User: I have a nanobody designed against an ABM domain-containing protein from Betaproteobacteria. How does it sit on the target?

Target: MNPINVIITFEAKPERASAFAQLMQQVKQSLPSADGCRGVRLYGHGDNVCMFTLVESWESRSKHEAHIAGVVSSGAWDTMAAELAGAPVSSYCNEL

Starting nanobody: EVQLVESGGGLVQAGGSLRLSCAASGSIFRLRYMRWYRQAPGKQRELVASILLKSNTDYVDSVKGRFTISRDNAENTLYLQMNSLKPEDTAVYYCWDRYVFDSRPNYWGQGTQVTVSS

Predicted complex (target, then binder):
């Protein structure tokens, strides 16, 4: 087992920030049920109401990649991307 | 493994048009944040246009209204339609991409030459 953490930051379009916040709450609620997800935390950014960070814990990189493939195939990525000001910033991280 | 192959460059008179293509292979194309860059002789490589998906586009001011970035997700291909070309647009044009949801390396194409004669 090679656990992995994913830290990803989104910036929503200003006119869509409230709708994106609701979407992020839905992701926070549903993600723990995804195969291989071990937990999720959602953070806002005090200096930018349009910015949201998810910190996700996964059993493995392959489980996270499979989840992301499902996000694409379901159309959820297209819906999410329409709300964004630009490309998300993400990384895989290990707990020290 | 990602491979990016540009085509469609050439010699064109000022005021003319060209359409560049970038064929992308490898992982899921819809997760690729993509850009066109260009590098004129003796100049630094500069951003020309970027696209996240069909509707999330951005352009450098010097090409707005003349260039259009687009992508065909069924054919895994990025395009740059270049209209009203000027000699100042003469450069090697490069395709670039990055995965949205992880920290994999960025990838570059080999470039395609665009030459605009006066």
């Amino acid at each position: 087992m090679n656990p992995i953490n994913v830290i990803i930051t989104f910036e929503a379009k200003p006119e869509r920030a409230s709708a994106f916040a609701q979407l992020m709450q839905q992701v926070k609620q549903s993600l723990p049920s995804a195969d291989g997800c071990r937990g999720v935390r959602l953070y806002g950014h005090g200096d930018n109401v349009c910015m949201f960070t998810l910190v996700e814990s996964w059993e493995s990189r392959s489980k996270h990649e499979a989840h992301i493939a499902g996000v694409v195939s379901s159309g959820a990525w297209d819906t999410m991307a329409a709300e964004l000001a630009g490309a998300p910033v993400s990384s895989y991280c290990n707990e020290l | 493994e990602v491979q990016l192959v540009e085509s469609g460059g050439g010699l064109v008179q000022a005021g003319g048009s060209l359409r560049l293509s970038c064929a992308a292979s490898g992982s899921i194309f819809r997760l690729r944040y993509m850009r066109w860059y260009r590098q004129a002789p003796g100049k630094q490589r500069e951003l020309v246009a970027s696209i996240l998906l069909k509707s999330n586009t951005d352009y450098v001011d010097s090409v707005k209204g003349r260039f259009t970035i687009s992508r065909d997700n069924a054919e895994n291909t990025l395009y740059l339609q270049m209209n009203s070309l000027k000699p100042e647009d003469t450069a090697v044009y490069y395709c670039w991409d990055r995965y949205v949801f992880d920290s994999r390396p960025n990838y570059w194409g080999q470039g395609t030459q665009v030459t605009v004669s006066s």

Model: All structures and effects here come from prediction, and real binding may differ. Numbering is sequential along each chain, with no antibody scheme.

The binder's CDR1 lies against the target's helical residues I68, V72, W77 and D78. CDR2 covers W77, A81 and the loop around A87. CDR3 runs along the target strand at S90, making backbone hydrogen bonds and setting its F101 among the target's I8, F10, I68 and W77. Each replacement is in the binder and is compared with the parent sequence, the best design so far.

User: Is L31N an improvement over the parent sequence?

Model: No, it is predicted to be a large step backward. In CDR1, L31 rests against the target's I68, V72 and W77, whereas the mutant finds no reliable binding position. A polar amide probably suits this greasy patch poorly.

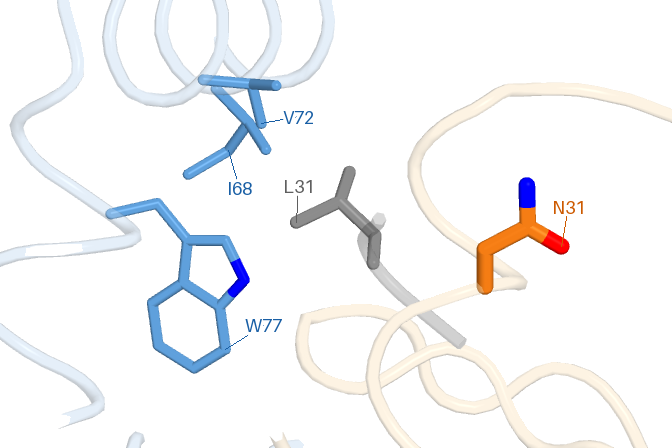
L31N overlaid on the parent pose near target I68, V72 and W77, with the old side chain gray, the new one orange and target residues blue. Only one of the repeated predictions is pictured each time, with dashes for its possible hydrogen bonds; the description keeps to bonds found in a majority of the models.

User: Imagine a mutant differing only by L53I. How would its affinity compare?

Model: Predicted affinity is roughly unchanged. In CDR2, L53 touches the target's D78 and A81, and isoleucine adds W77 and A82. Small gains and losses elsewhere, including loss of the binder's R30 hydrogen bond to target W77, may even things out.

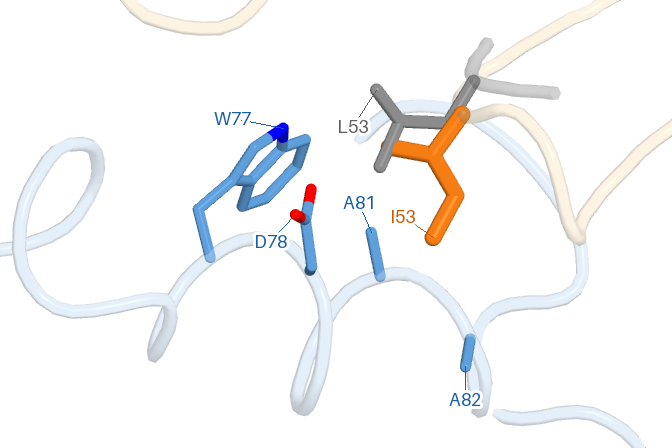
L53I beside target W77, D78, A81 and A82.

User: Does L31V strengthen or weaken the complex?

Model: It is expected to weaken it greatly. Valine keeps contact with the target's W77 but loses I68 and V72. Together with L31N, this suggests the position needs leucine's reach as well as its hydrophobicity.

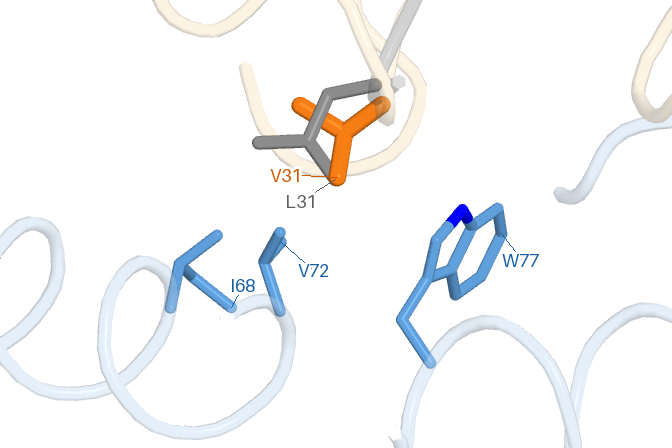
L31V with target I68, V72 and W77.

User: Is binding gained or reduced with R98T?

Model: Reduced, in the prediction. R98 in CDR3 hydrogen-bonds to the backbone of the target's P88, while threonine makes no lasting contact. Its hydroxyl is probably too close to its own backbone to span the gap.

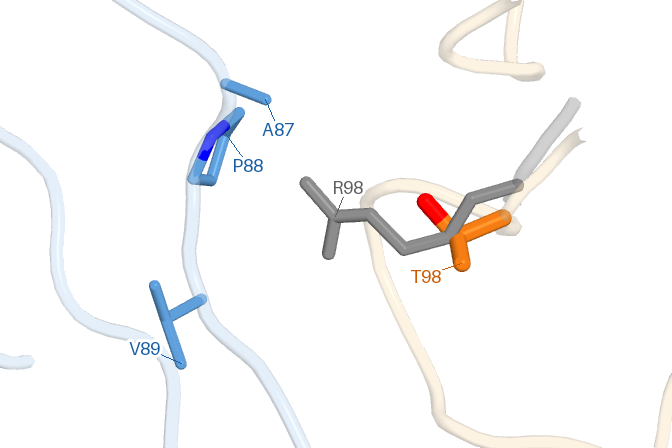
R98T near target A87, P88 and V89.

User: Does L52M improve on the parent sequence?

Model: No, the prediction is far worse. L52 in CDR2 lies against the target's W77 and A87. Methionine keeps A87 but trades W77 for A81 and G86, and CDR3 loses contacts with the target's Y92, S91 and E65. The longer, flexible side chain may shift how the whole binder sits.

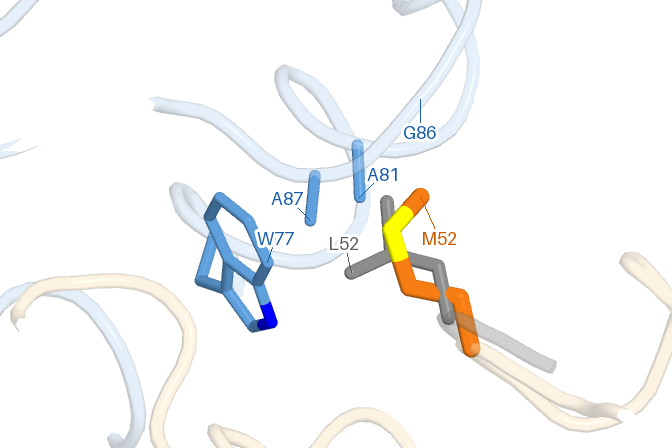
L52M among target W77, A81, G86 and A87.

User: How would affinity compare with only R98V changed?

Model: It is predicted to be much lower. Valine cannot supply arginine's hydrogen bond to the target's P88 backbone, and the complex no longer settles convincingly. Both short replacements here fare badly, which points to a need for a long hydrogen-bond donor.

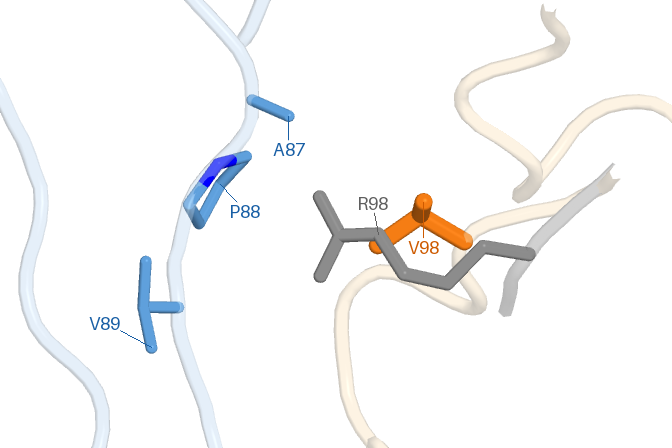
R98V near target A87, P88 and V89.

User: Does I28F strengthen the complex or weaken it?

Model: Neither, as modelled. I28 in CDR1 touches the target's A69 and V72, while phenylalanine touches only A69. The binder's L31 also slips off target I68, with little apparent cost.

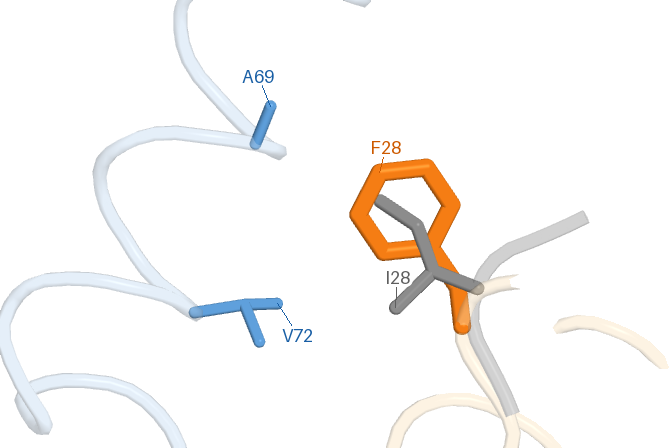
I28F beside target A69 and V72.

User: With L52F, is binding gained or reduced?

Model: Predicted binding is reduced. The ring keeps leucine's contacts with the target's W77 and A87 and adds A81, G86 and P88. However, the binder's N56 loses its hydrogen bonds to the target backbone at A81 and L84, and its L53 leaves target D78. The extra bulk seems to displace its neighbours.

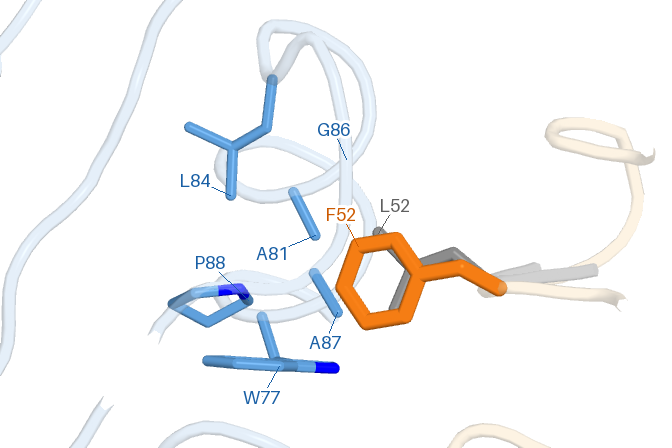
L52F with target W77, A81, L84, G86, A87 and P88.

User: Is I28L an improvement?

Model: No, it is predicted to be on par. Leucine keeps the target's V72 and gives up A69, the reverse of phenylalanine, so neither contact looks essential at this position. The binder's S103 and R104 also lose their contacts, including the R104 salt bridge to target E65, without an evident net penalty.

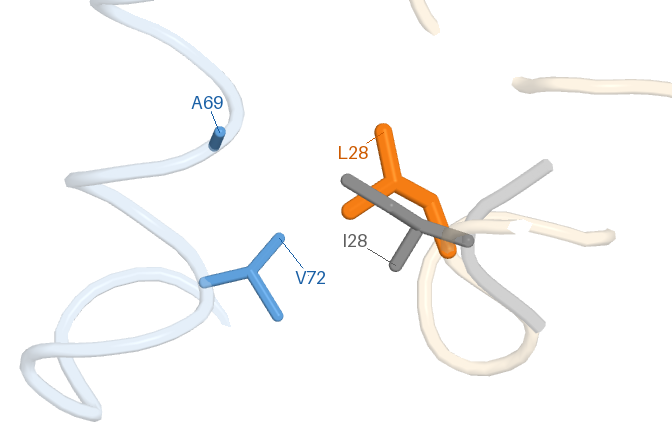
I28L beside target A69 and V72.

User: Suppose the only difference is R30I. What happens to affinity?

Model: Expected affinity falls sharply. R30 in CDR1 leans on the target's V72, makes a backbone hydrogen bond with W77 and forms a salt bridge with D78. With isoleucine, no dependable arrangement emerges. Losing the charge pair is a likely cause, though the side chain's shape changes too.

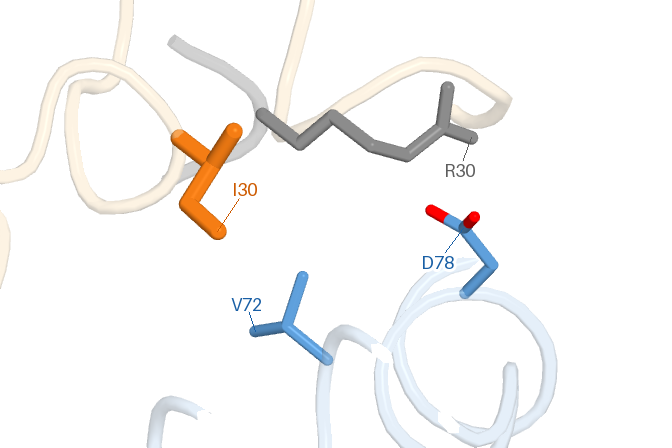
R30I near target V72 and D78.

User: Is the complex stronger or weaker with V100F?

Model: Much weaker, by prediction. V100 in CDR3 fits against the target's W77 and P88 and makes a backbone hydrogen bond with S90. The mutant has no well-defined placement, probably because a ring is too large for a spot so close to the target strand.

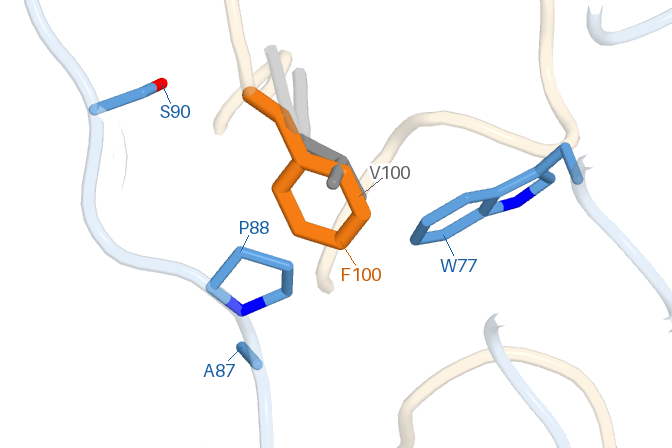
V100F among target W77, A87, P88 and S90.

User: Does L53F gain or lose binding?

Model: It is predicted to lose binding. Phenylalanine keeps the target's A81 but exchanges D78 for W77 and P88. The binder's L52 comes off target W77, and hydrogen bonds from the binder's N56 to target A81 and from its R98 to target P88 disappear. Since isoleucine is tolerated, the ring's bulk is the likely problem.

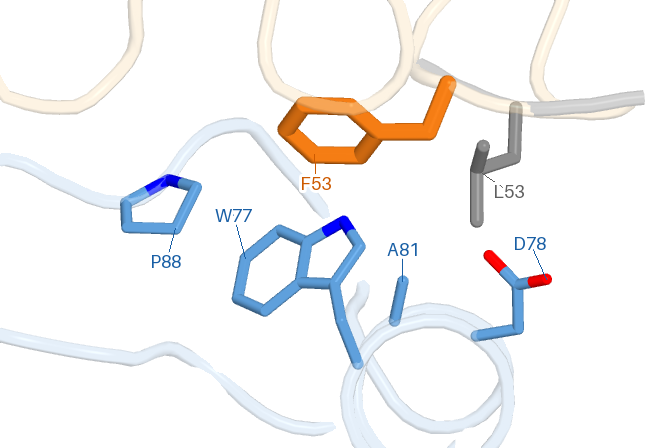
L53F with target W77, D78, A81 and P88.

User: Is F101N better than the parent sequence?

Model: No, it is a major setback in the model. F101 in CDR3 nestles among the target's I8, F10, I68 and W77, with a backbone hydrogen bond to S90. With asparagine, the binder's position becomes uncertain. A small polar group presumably cannot fill this hydrophobic pocket.

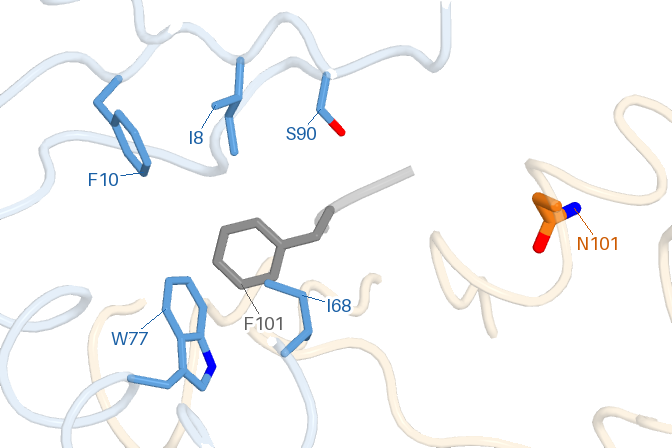
F101N overlaid on the parent pose near target I8, F10, I68, W77 and S90.

User: Picture a mutant carrying just R104S. How does its affinity compare?

Model: Predicted affinity is higher, so this becomes the parent sequence. R104 in CDR3 forms a salt bridge with the target's E65 but also sits near the like-charged R61. Serine gives up both and only grazes the target's S91.

The binder's S103 now hydrogen-bonds to the target's S90 backbone, while its V100 loses the bond to S90. Its F101 trades target F10 and W77 for H64. Removing the long, charged side chain may let the loop settle differently along the strand, outweighing the lost salt bridge.

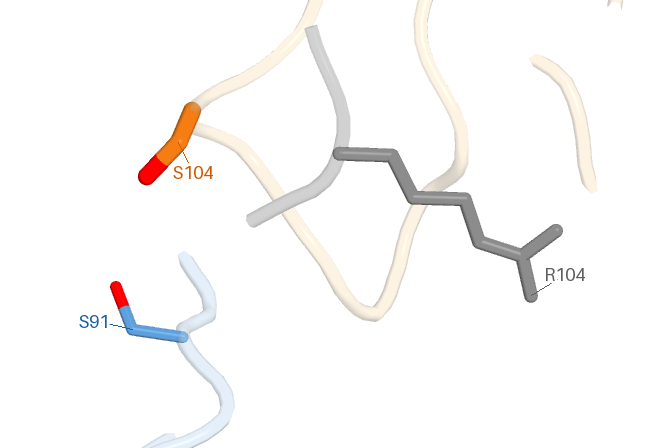
R104S near target S91, with the old binder overlaid on the new pose.

User: Does adding L52Y strengthen or weaken that complex?

Model: It is predicted to weaken it severely, so the parent sequence keeps R104S alone. There L52 touches the target's A87, while the tyrosine mutant has no trustworthy docking position. Methionine, phenylalanine and tyrosine all do worse than leucine, suggesting little room for a longer side chain.

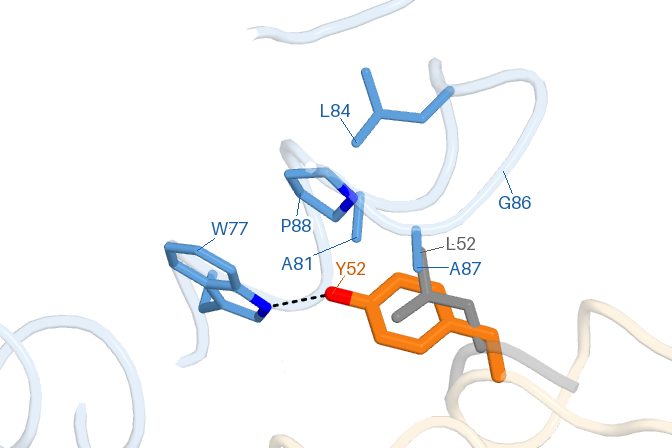
L52Y with target W77, A81, L84, G86, A87 and P88.

User: Is binding gained or reduced when P105R is added to the parent sequence?

Model: Gained, according to the prediction, and the replacement is kept. P105 in CDR3 has no consistent target contact. Arginine lies near the target's R61, which would normally repel it, so its own contacts do not explain the gain. The binder's F101 returns to target W77 and leaves H64, and removing the rigid proline may help the loop adjust.

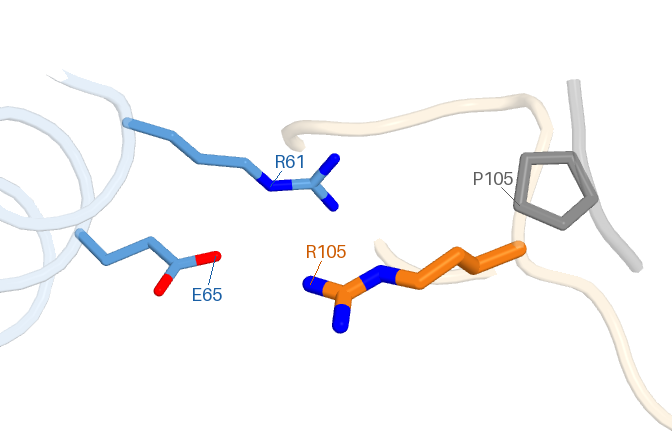
P105R near target R61 and E65.

User: Which design comes out best overall?

Model: R104S+P105R, which is predicted to bind far better than the starting design, with a confidently modelled interface. In this complex the binder's D102 also forms a salt bridge with the target's R61.

Final nanobody: EVQLVESGGGLVQAGGSLRLSCAASGSIFRLRYMRWYRQAPGKQRELVASILLKSNTDYVDSVKGRFTISRDNAENTLYLQMNSLKPEDTAVYYCWDRYVFDSSRNYWGQGTQVTVSS

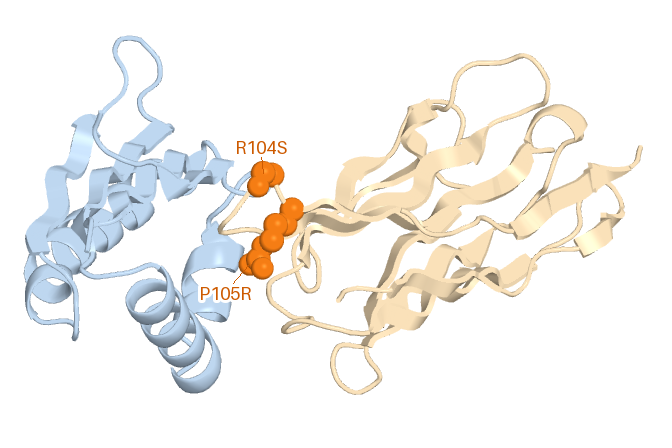
The whole final complex, with the target pale blue, the binder pale orange and the side chains changed by R104S+P105R as orange spheres.

User: What does this target want from a binder?

Model: The predictions favor closely fitted hydrophobic side chains around the target's I68, V72, W77 and A87. On the binder, that means leucine at 31 and 52, a compact valine at 100, phenylalanine at 101, and leucine or isoleucine at 53. Position 28 accepts each hydrophobic residue tried.

They also favor arginine at binder positions 30 and 98, reaching the target's D78 and P88 backbone. The binder's N56 and S103 add hydrogen bonds to the target backbone, though neither is tested directly. Further along CDR3, serine at 104 followed by arginine at 105 does best, possibly through loop shape.

Avoid polar replacements at 31 and 101, shorter side chains at 30, 31 and 98, methionine at 52, and aromatic rings at 52, 53 and 100, even where they touch more of the target.